The target is a nucleotidyltransferase family protein from Mycoplasmatota.

Target sequence: MNNVMINTIEKVGKALNESKIRWAIGGSVLLQAAGFAVEPNDLDIIFETRDAEEALEVFEAIGAKHASDPSYHYQSYSFTEMMVGSVEVDLMAGLKIIKDRTPYQYPFDETTPIDLRVIGDVTVPFMSLDDWLVLYFLMPGKVWKAKLIADQFKKTGATHPGRIDQLIHLMGIDLEKAEAIRELLK

Starting binder sequence: MELRISYDEEELRRRFGVSWRDIIEDAEDVVKAKKEYYEITGRPIPEVFKFRIGGVVFRVEAV

Backbone model:
Amino acid sequence: MNNVMINTIEKVGKALNESKIRWAIGGSVLLQAAGFAVEPNDLDIIFETRDAEEALEVFEAIGAKHASDPSYHYQSYSFTEMMVGSVEVDLMAGLKIIKDRTPYQYPFDETTPIDLRVIGDVTVPFMSLDDWLVLYFLMPGKVWKAKLIADQFKKTGATHPGRIDQLIHLMGIDLEKAEAIRELLK
Amino acid sequence: MELRISYDEEELRRRFGVSWRDIIEDAEDVVKAKKEYYEITGRPIPEVFKFRIGGVVFRVEAV
Repeated sequence: MNNVMINTIEKVGKALNESKIRWAIGGSVLLQAAGFAVEPNDLDIIFETRDAEEALEVFEAIGAKHASDPSYHYQSYSFTEMMVGSVEVDLMAGLKIIKDRTPYQYPFDETTPIDLRVIGDVTVPFMSLDDWLVLYFLMPGKVWKAKLIADQFKKTGATHPGRIDQLIHLMGIDLEKAEAIRELLK
Repeated sequence: MELRISYDEEELRRRFGVSWRDIIEDAEDVVKAKKEYYEITGRPIPEVFKFRIGGVVFRVEAV
């Protein structure tokens, strides 16, 4: 992880940890922290729907919004792109992904597996690879990342056994897609 | 309308090795998602657009 990203995570983590908001880091920064050979271009942060407005207020103190086009496939309650220093930080509250014209709501709550890690001078929460396997499967252009996680799980076992099946149920993922996700793990 | 996808195959194979065809499937999925966006919103699809997957640029153009 390069120093620019570390400094950004420190700044973000300090601000969010003071706010008492439930939050976590996902996406390619999670993959890099887990040892995958990826180079993150941005920092993905997940919040609960109810915290969307407070999260934005926290970030307005440390960064600036930048304009982005609406995306049909990311119809979260709130999706805001911010610049914190030179890093784009994606704020996603109530994450919802459209695949094959079907909306899939990701439940981020107290039952979500979280791993705390020290990055620079701050302790920050990370989401699980299990959840991001499912999320990447649903995201256009990201199935290759879901496969990276699945290939590792074939060797090591899942980080949270049973979580993928639980998430398939909670998100209402249909049988065809559920079979496709499980096929990645075979 | 027919959309043509072009990319640097040598770069793709170098970056992804034996998995490079999986990246092509992902690129096709992005194009499908873009078509759905323009159909639902009623906006005209651009004559040319680009996107990246794992640092490899994909160019899409109407033919």

All structures and binding effects described here, however plausible, are computed rather than measured.

Step 1 applies I23V+D29Y to the starting binder, the initial baseline. Binder I23 rests against target W144, and binder D29 forms a salt bridge with target K99. Predicted binding deteriorates sharply after these swaps. Y29 lies against target K99 and P140 and hydrogen-bonds to the D100 backbone, but the shorter V23 no longer reaches W144, and binder D26 trades its bond to the W144 backbone for bonds to G141 and K142. A loosened hold on the tryptophan may outweigh the gains. The baseline stands.

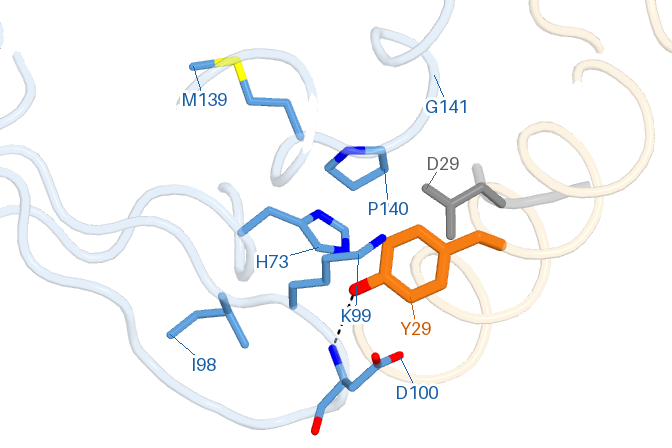
D29Y near target K99, D100 and P140, with the old side chain in gray, the new one in orange and target residues in blue. Here and below, any dashes link polar atoms that lie close in one sampled model; the discussion ignores those that don't recur across predictions.

Step 2 is E39K+I40T, in the binder's second helix, where E39 pairs with target R101 and I40 contacts target Y72. Relative to the baseline, this variant is predicted to bind far worse. It has no reliable placement on the target. Lysine would face a like charge in R101, and threonine offers the tyrosine less nonpolar surface, so either swap could be responsible.

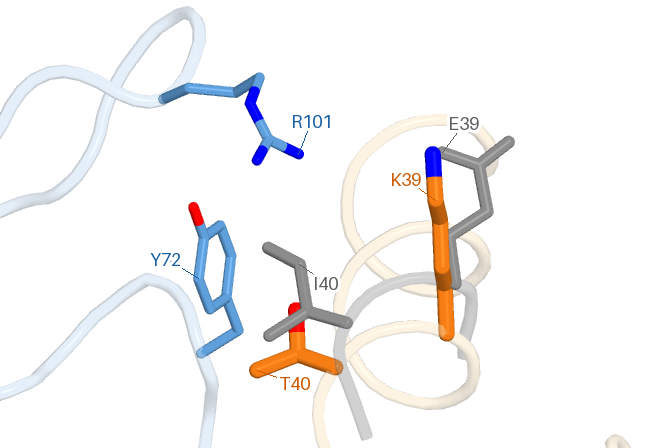
E39K+I40T with target Y72 and R101.

Step 3, F16Y+I23L, changes residues in the binder's first and second helices that both lean on target W144. Adding these swaps is expected to make binding much weaker. Both new side chains still touch W144, and binder E25 even gains a salt bridge with target K147, so the contacts do not explain the loss.

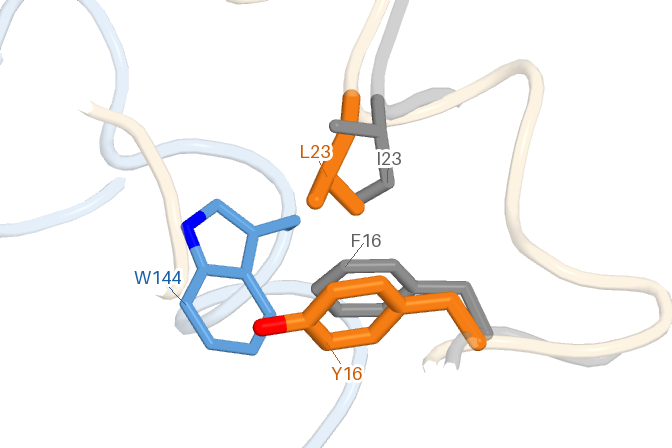
F16Y+I23L around target W144.

Step 4 combines E39L+I53P. Binder E39 bridges to target R101, while I53, on the second strand, meets target W144. The swaps leave a much weaker binder in the prediction, with no dependable bound arrangement. Leucine cannot pair with arginine, and proline lacks the backbone NH used in strand pairing, so the fold may suffer along with the interface.

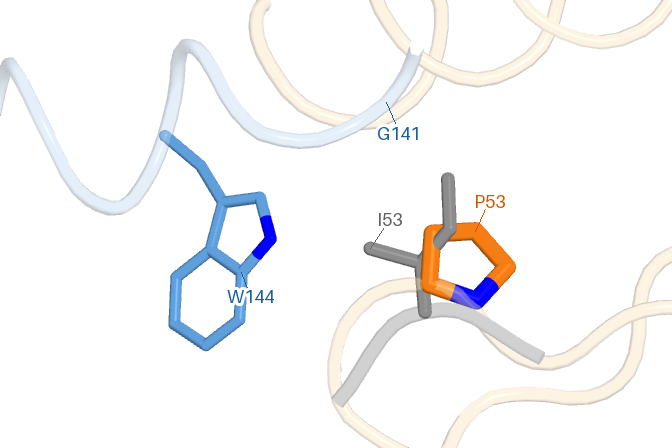
I53P beside target G141 and W144.

Step 5 makes the swaps D26Q+K32V. Binder D26 sits against target G141 and V143 and hydrogen-bonds to the backbone of V143 and W144; binder K32 pairs with target D100. Modelled binding deteriorates greatly, and the binder's position becomes uncertain. A short carboxylate suits the exposed NH groups at the start of a target helix, which the longer, neutral glutamine may serve poorly. Valine also gives up the salt bridge.

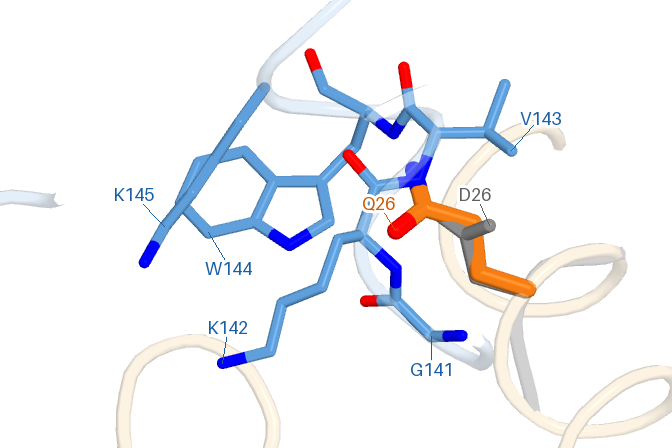
D26Q laid onto the baseline pose, beside target G141 through K145.

Step 6 is I23Y+K32I, replacing a binder contact with target W144 and the salt bridge to target D100. Against the baseline, this variant is computed to bind much worse. No convincing complex emerges. Tyrosine may be too bulky for the space beside W144, and isoleucine has no charge to offer D100.

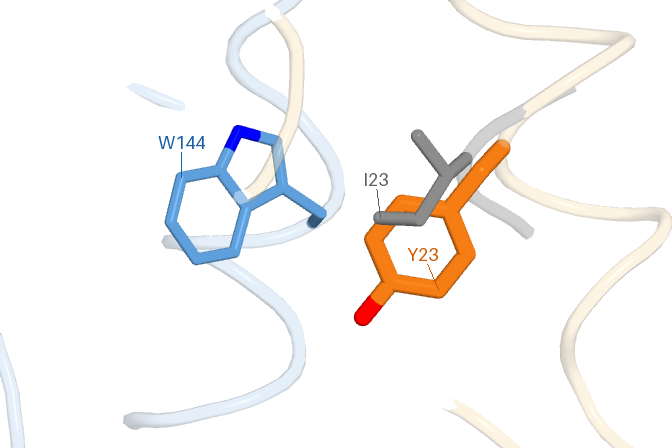
I23Y next to target W144.

Step 7, D26S+K32L, alters the binder aspartate bonded to the backbone of target V143 and W144, and the lysine paired with target D100. These swaps are predicted to make binding weaker. S26 touches target G141 and W144 and retains the W144 backbone bond, but loses the one to V143, while L32 makes no lasting contact. Binder V30 leaves target P140, although binder D29 and E36 gain hydrogen bonds. Serine seems only a partial substitute, but its cost cannot be separated from the lost salt bridge.

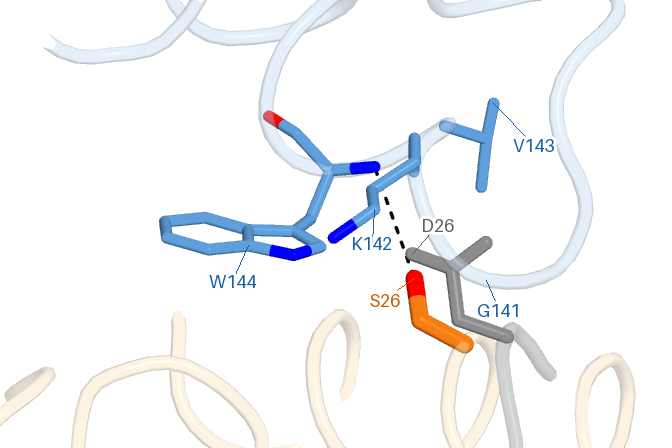
D26S with target G141, K142, V143 and W144.

Step 8, F16Y+I23Q, changes binder residues that flank target W144. The swaps are predicted to leave a far weaker binder, whose docking is unresolved. Both add polar groups beside the indole ring, which may need nonpolar neighbours of a particular shape.

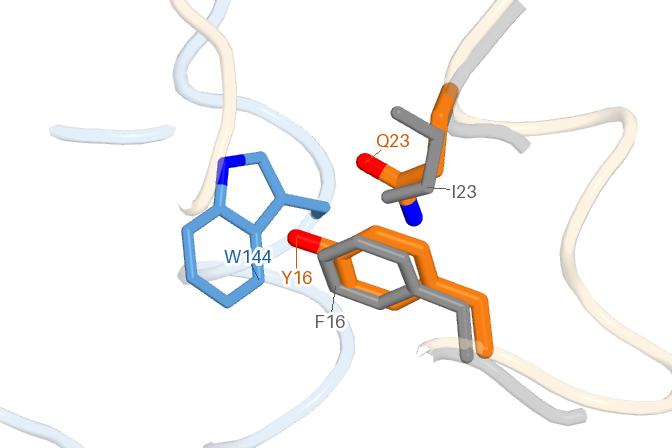
F16Y+I23Q around target W144.

Step 9 introduces S19K+D29A. Binder S19 lies in a loop with no consistent target contact, and binder D29 pairs with target K99. Computed binding improves, and this variant becomes the baseline. K19 forms a salt bridge with target D151, and A29 settles against target P140. The binder also shifts, bringing its K34 to target D69 and its Y37 onto target P70 and Y74. The added charge pair and a small side chain that lets the helix reseat could both contribute.

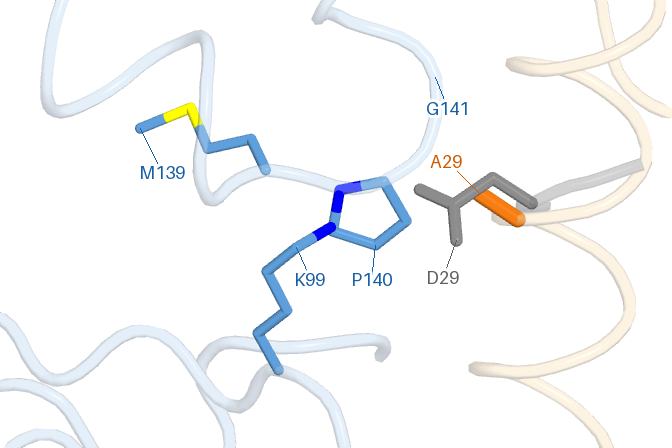
D29A near target K99, P140 and G141.

Step 10 adds D26S+E39V to this baseline. Binder D26 holds the backbone of target V143 and W144, and binder E39 pairs with target R101. Compared with the baseline, the variant is expected to bind far worse, and it cannot be placed with confidence. Removing carboxylates from separate parts of the helix plausibly loosens both attachments at once.

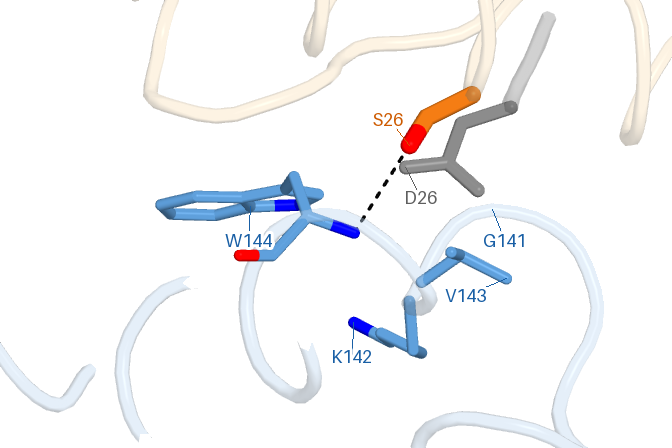
D26S beside target G141, K142, V143 and W144.

Step 11 is E36Y+E39D. Binder E36 lies against target R101, and E39 forms a salt bridge with the same arginine. Adding the swaps greatly weakens predicted binding. No trustworthy binding mode is found. Tyrosine replaces a charge with bulk, and aspartate at 39, though still acidic, may fall short of R101.

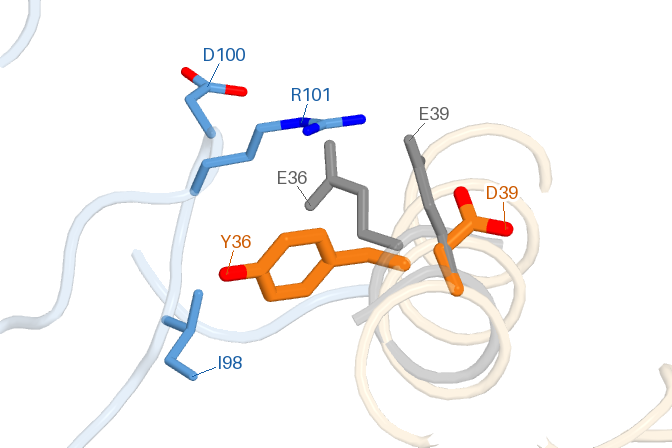
E36Y+E39D with target I98, D100 and R101.

Step 12, K35R+T41R, changes positions on the binder's second helix that make no sustained target contact. The swaps leave an about equally good binder in the model, and the baseline is retained. R35 stays clear of the target, and R41 only grazes target Q75. Binder V30, K34 and Y37 lose contacts with target P140, D69 and P70, respectively, at no evident cost. Neither arginine finds an acidic partner, which may explain the lack of gain.

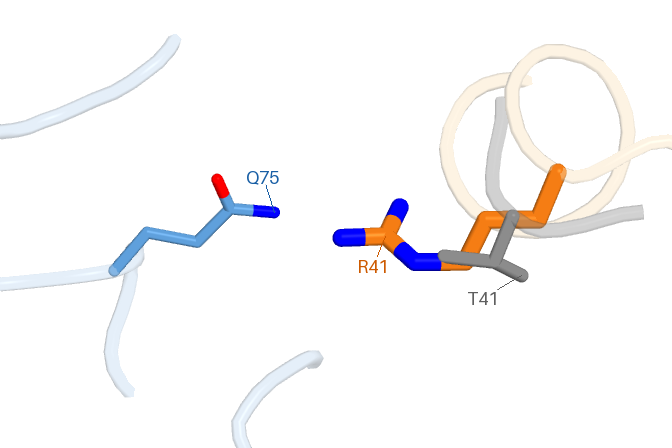
T41R near target Q75.

Step 13 makes the swaps L3F+I40D. Binder L3, on the first strand, has no regular contact with the target, and I40 now only brushes target Y74 and R101. Predicted binding improves, so both swaps enter the baseline. D40 rests against R101 and forms a salt bridge with it; binder E36 also pairs with R101, and binder T41 meets Y74. The acidic cluster around the arginine is the likeliest explanation, though F3, still away from the target, could act through the fold.

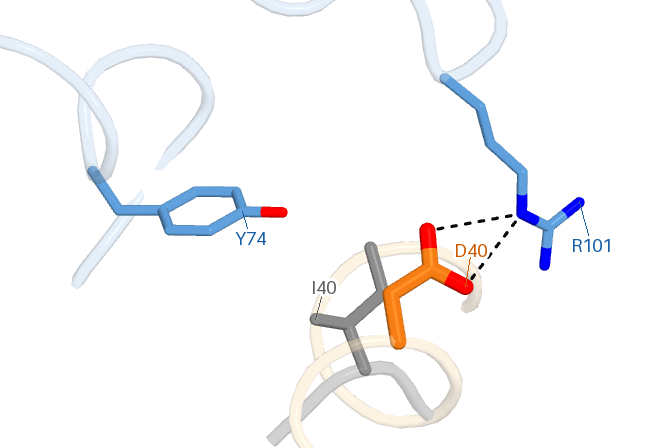
I40D with target Y74 and R101.

Step 14 is F16A+E25Q. Binder F16 contacts target W144, whereas E25 only skims target K147. Relative to the updated baseline, this variant is predicted to bind worse. A16 no longer reaches the tryptophan, Q25 remains marginal, and binder K34 loses a hydrogen bond to the backbone of target P70. The missing aromatic contact is the more likely cause, although it is not tested alone.

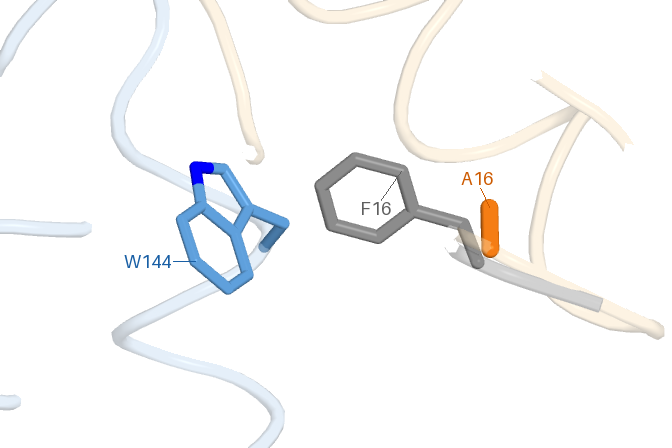
F16A beside target W144.

Step 15 combines A33L+D40E. Binder A33 sits against target P140, and D40 pairs with target R101. With these swaps, binding is expected to be much weaker. The model settles on no clear pose. Leucine may hold the helix away from P140, while glutamate preserves the charge at 40 but changes its reach.

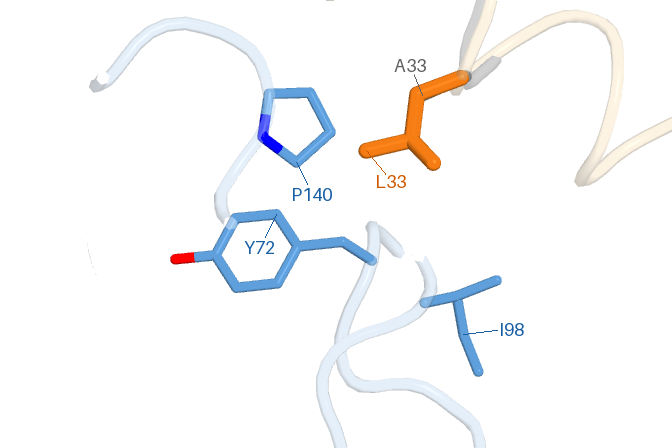
A33L laid onto the baseline pose, near target Y72, I98 and P140.

Step 16, V30K+I53H, replaces the binder's nonpolar contacts with target P140 and W144, respectively. The swaps are expected to leave a far weaker binder. Its location on the target is ill defined, plausibly because a charged lysine and a polar histidine are costly to bury against these rings.

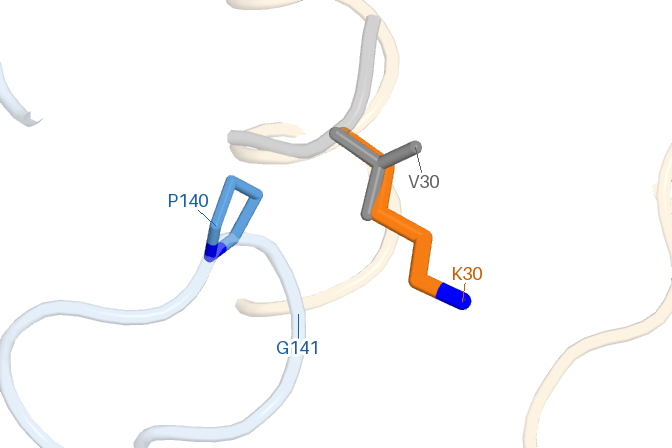
V30K near target P140 and G141.

Step 17 applies A29E+D40I, where binder A29 touches target P140 and D40 bridges to target R101. Modelled binding deteriorates markedly. E29 still touches P140 and pairs with target K99, but also lies close to the like-charged target D100. I40 contacts target Y72 instead of R101, and binder E36, K34 and Y37 lose their links to target R101, P70 and Y74, respectively. Repulsion from D100 and the thinner acidic cluster at R101 could both contribute.

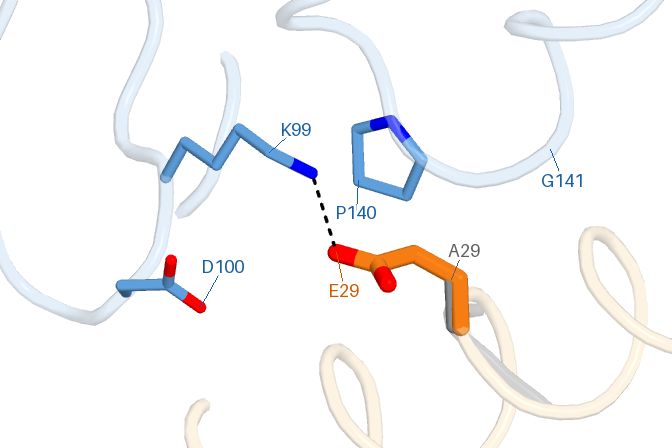
A29E with target K99, D100 and P140.

Step 18 is A33I+I53S, at binder residues that meet target P140 and W144, respectively. Relative to the baseline, the variant is computed to bind far worse, with no well-defined complex. As with leucine, a larger side chain at 33 may crowd the interface, while serine at 53 removes nonpolar cover from the tryptophan.

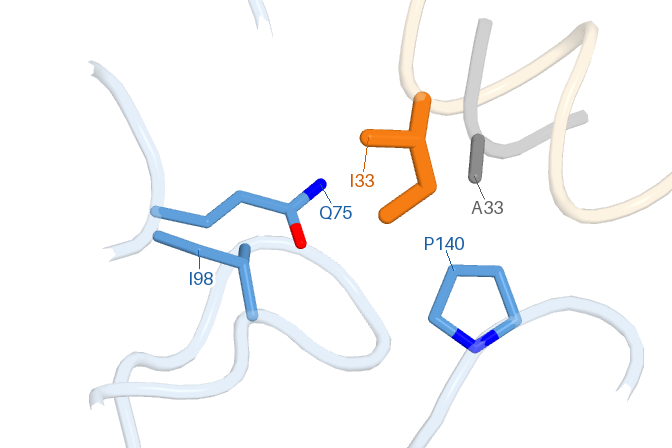
A33I near target Q75, I98 and P140.

The best design is the baseline from step 13. It carries L3F+S19K+D29A+I40D and is predicted to bind far better than the starting binder, with a confidently modelled interface.

Final binder sequence: MEFRISYDEEELRRRFGVKWRDIIEDAEAVVKAKKEYYEDTGRPIPEVFKFRIGGVVFRVEAV

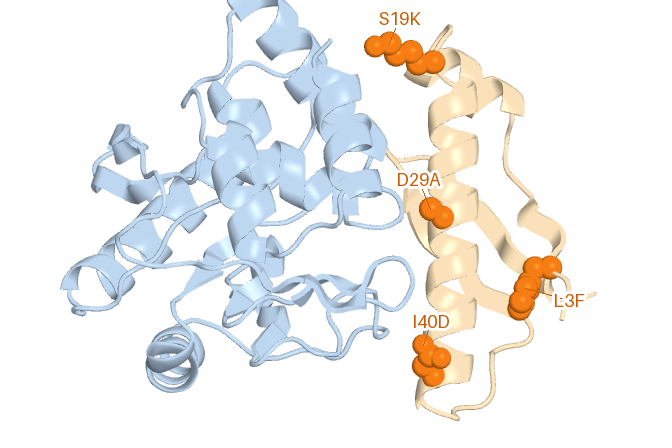
The final complex, with the target in pale blue, the binder in pale orange and side chains that differ from the start as orange spheres.

For this target, the predictions favor a nonpolar cradle for W144, made of binder F16, I23 and I53, beside an aspartate at binder position 26 that bonds to the backbone of target V143 and W144. Target P140 is best met by the compact, nonpolar A29, V30 and A33 of the binder, and target P70 and Y74 by the ring of binder Y37. Around these contacts, the predictions favor complementary charges: binder E36, E39 and D40 at target R101, and binder K19, D22 and K32 at target D151, K147 and D100, respectively.

Because every step changes a pair of residues, the preferences at single positions remain inferences. The modelled results argue against altering the W144 cradle, even conservatively, and against replacing D26, enlarging A33, putting charge or bulk against P140, or disturbing the acids around R101.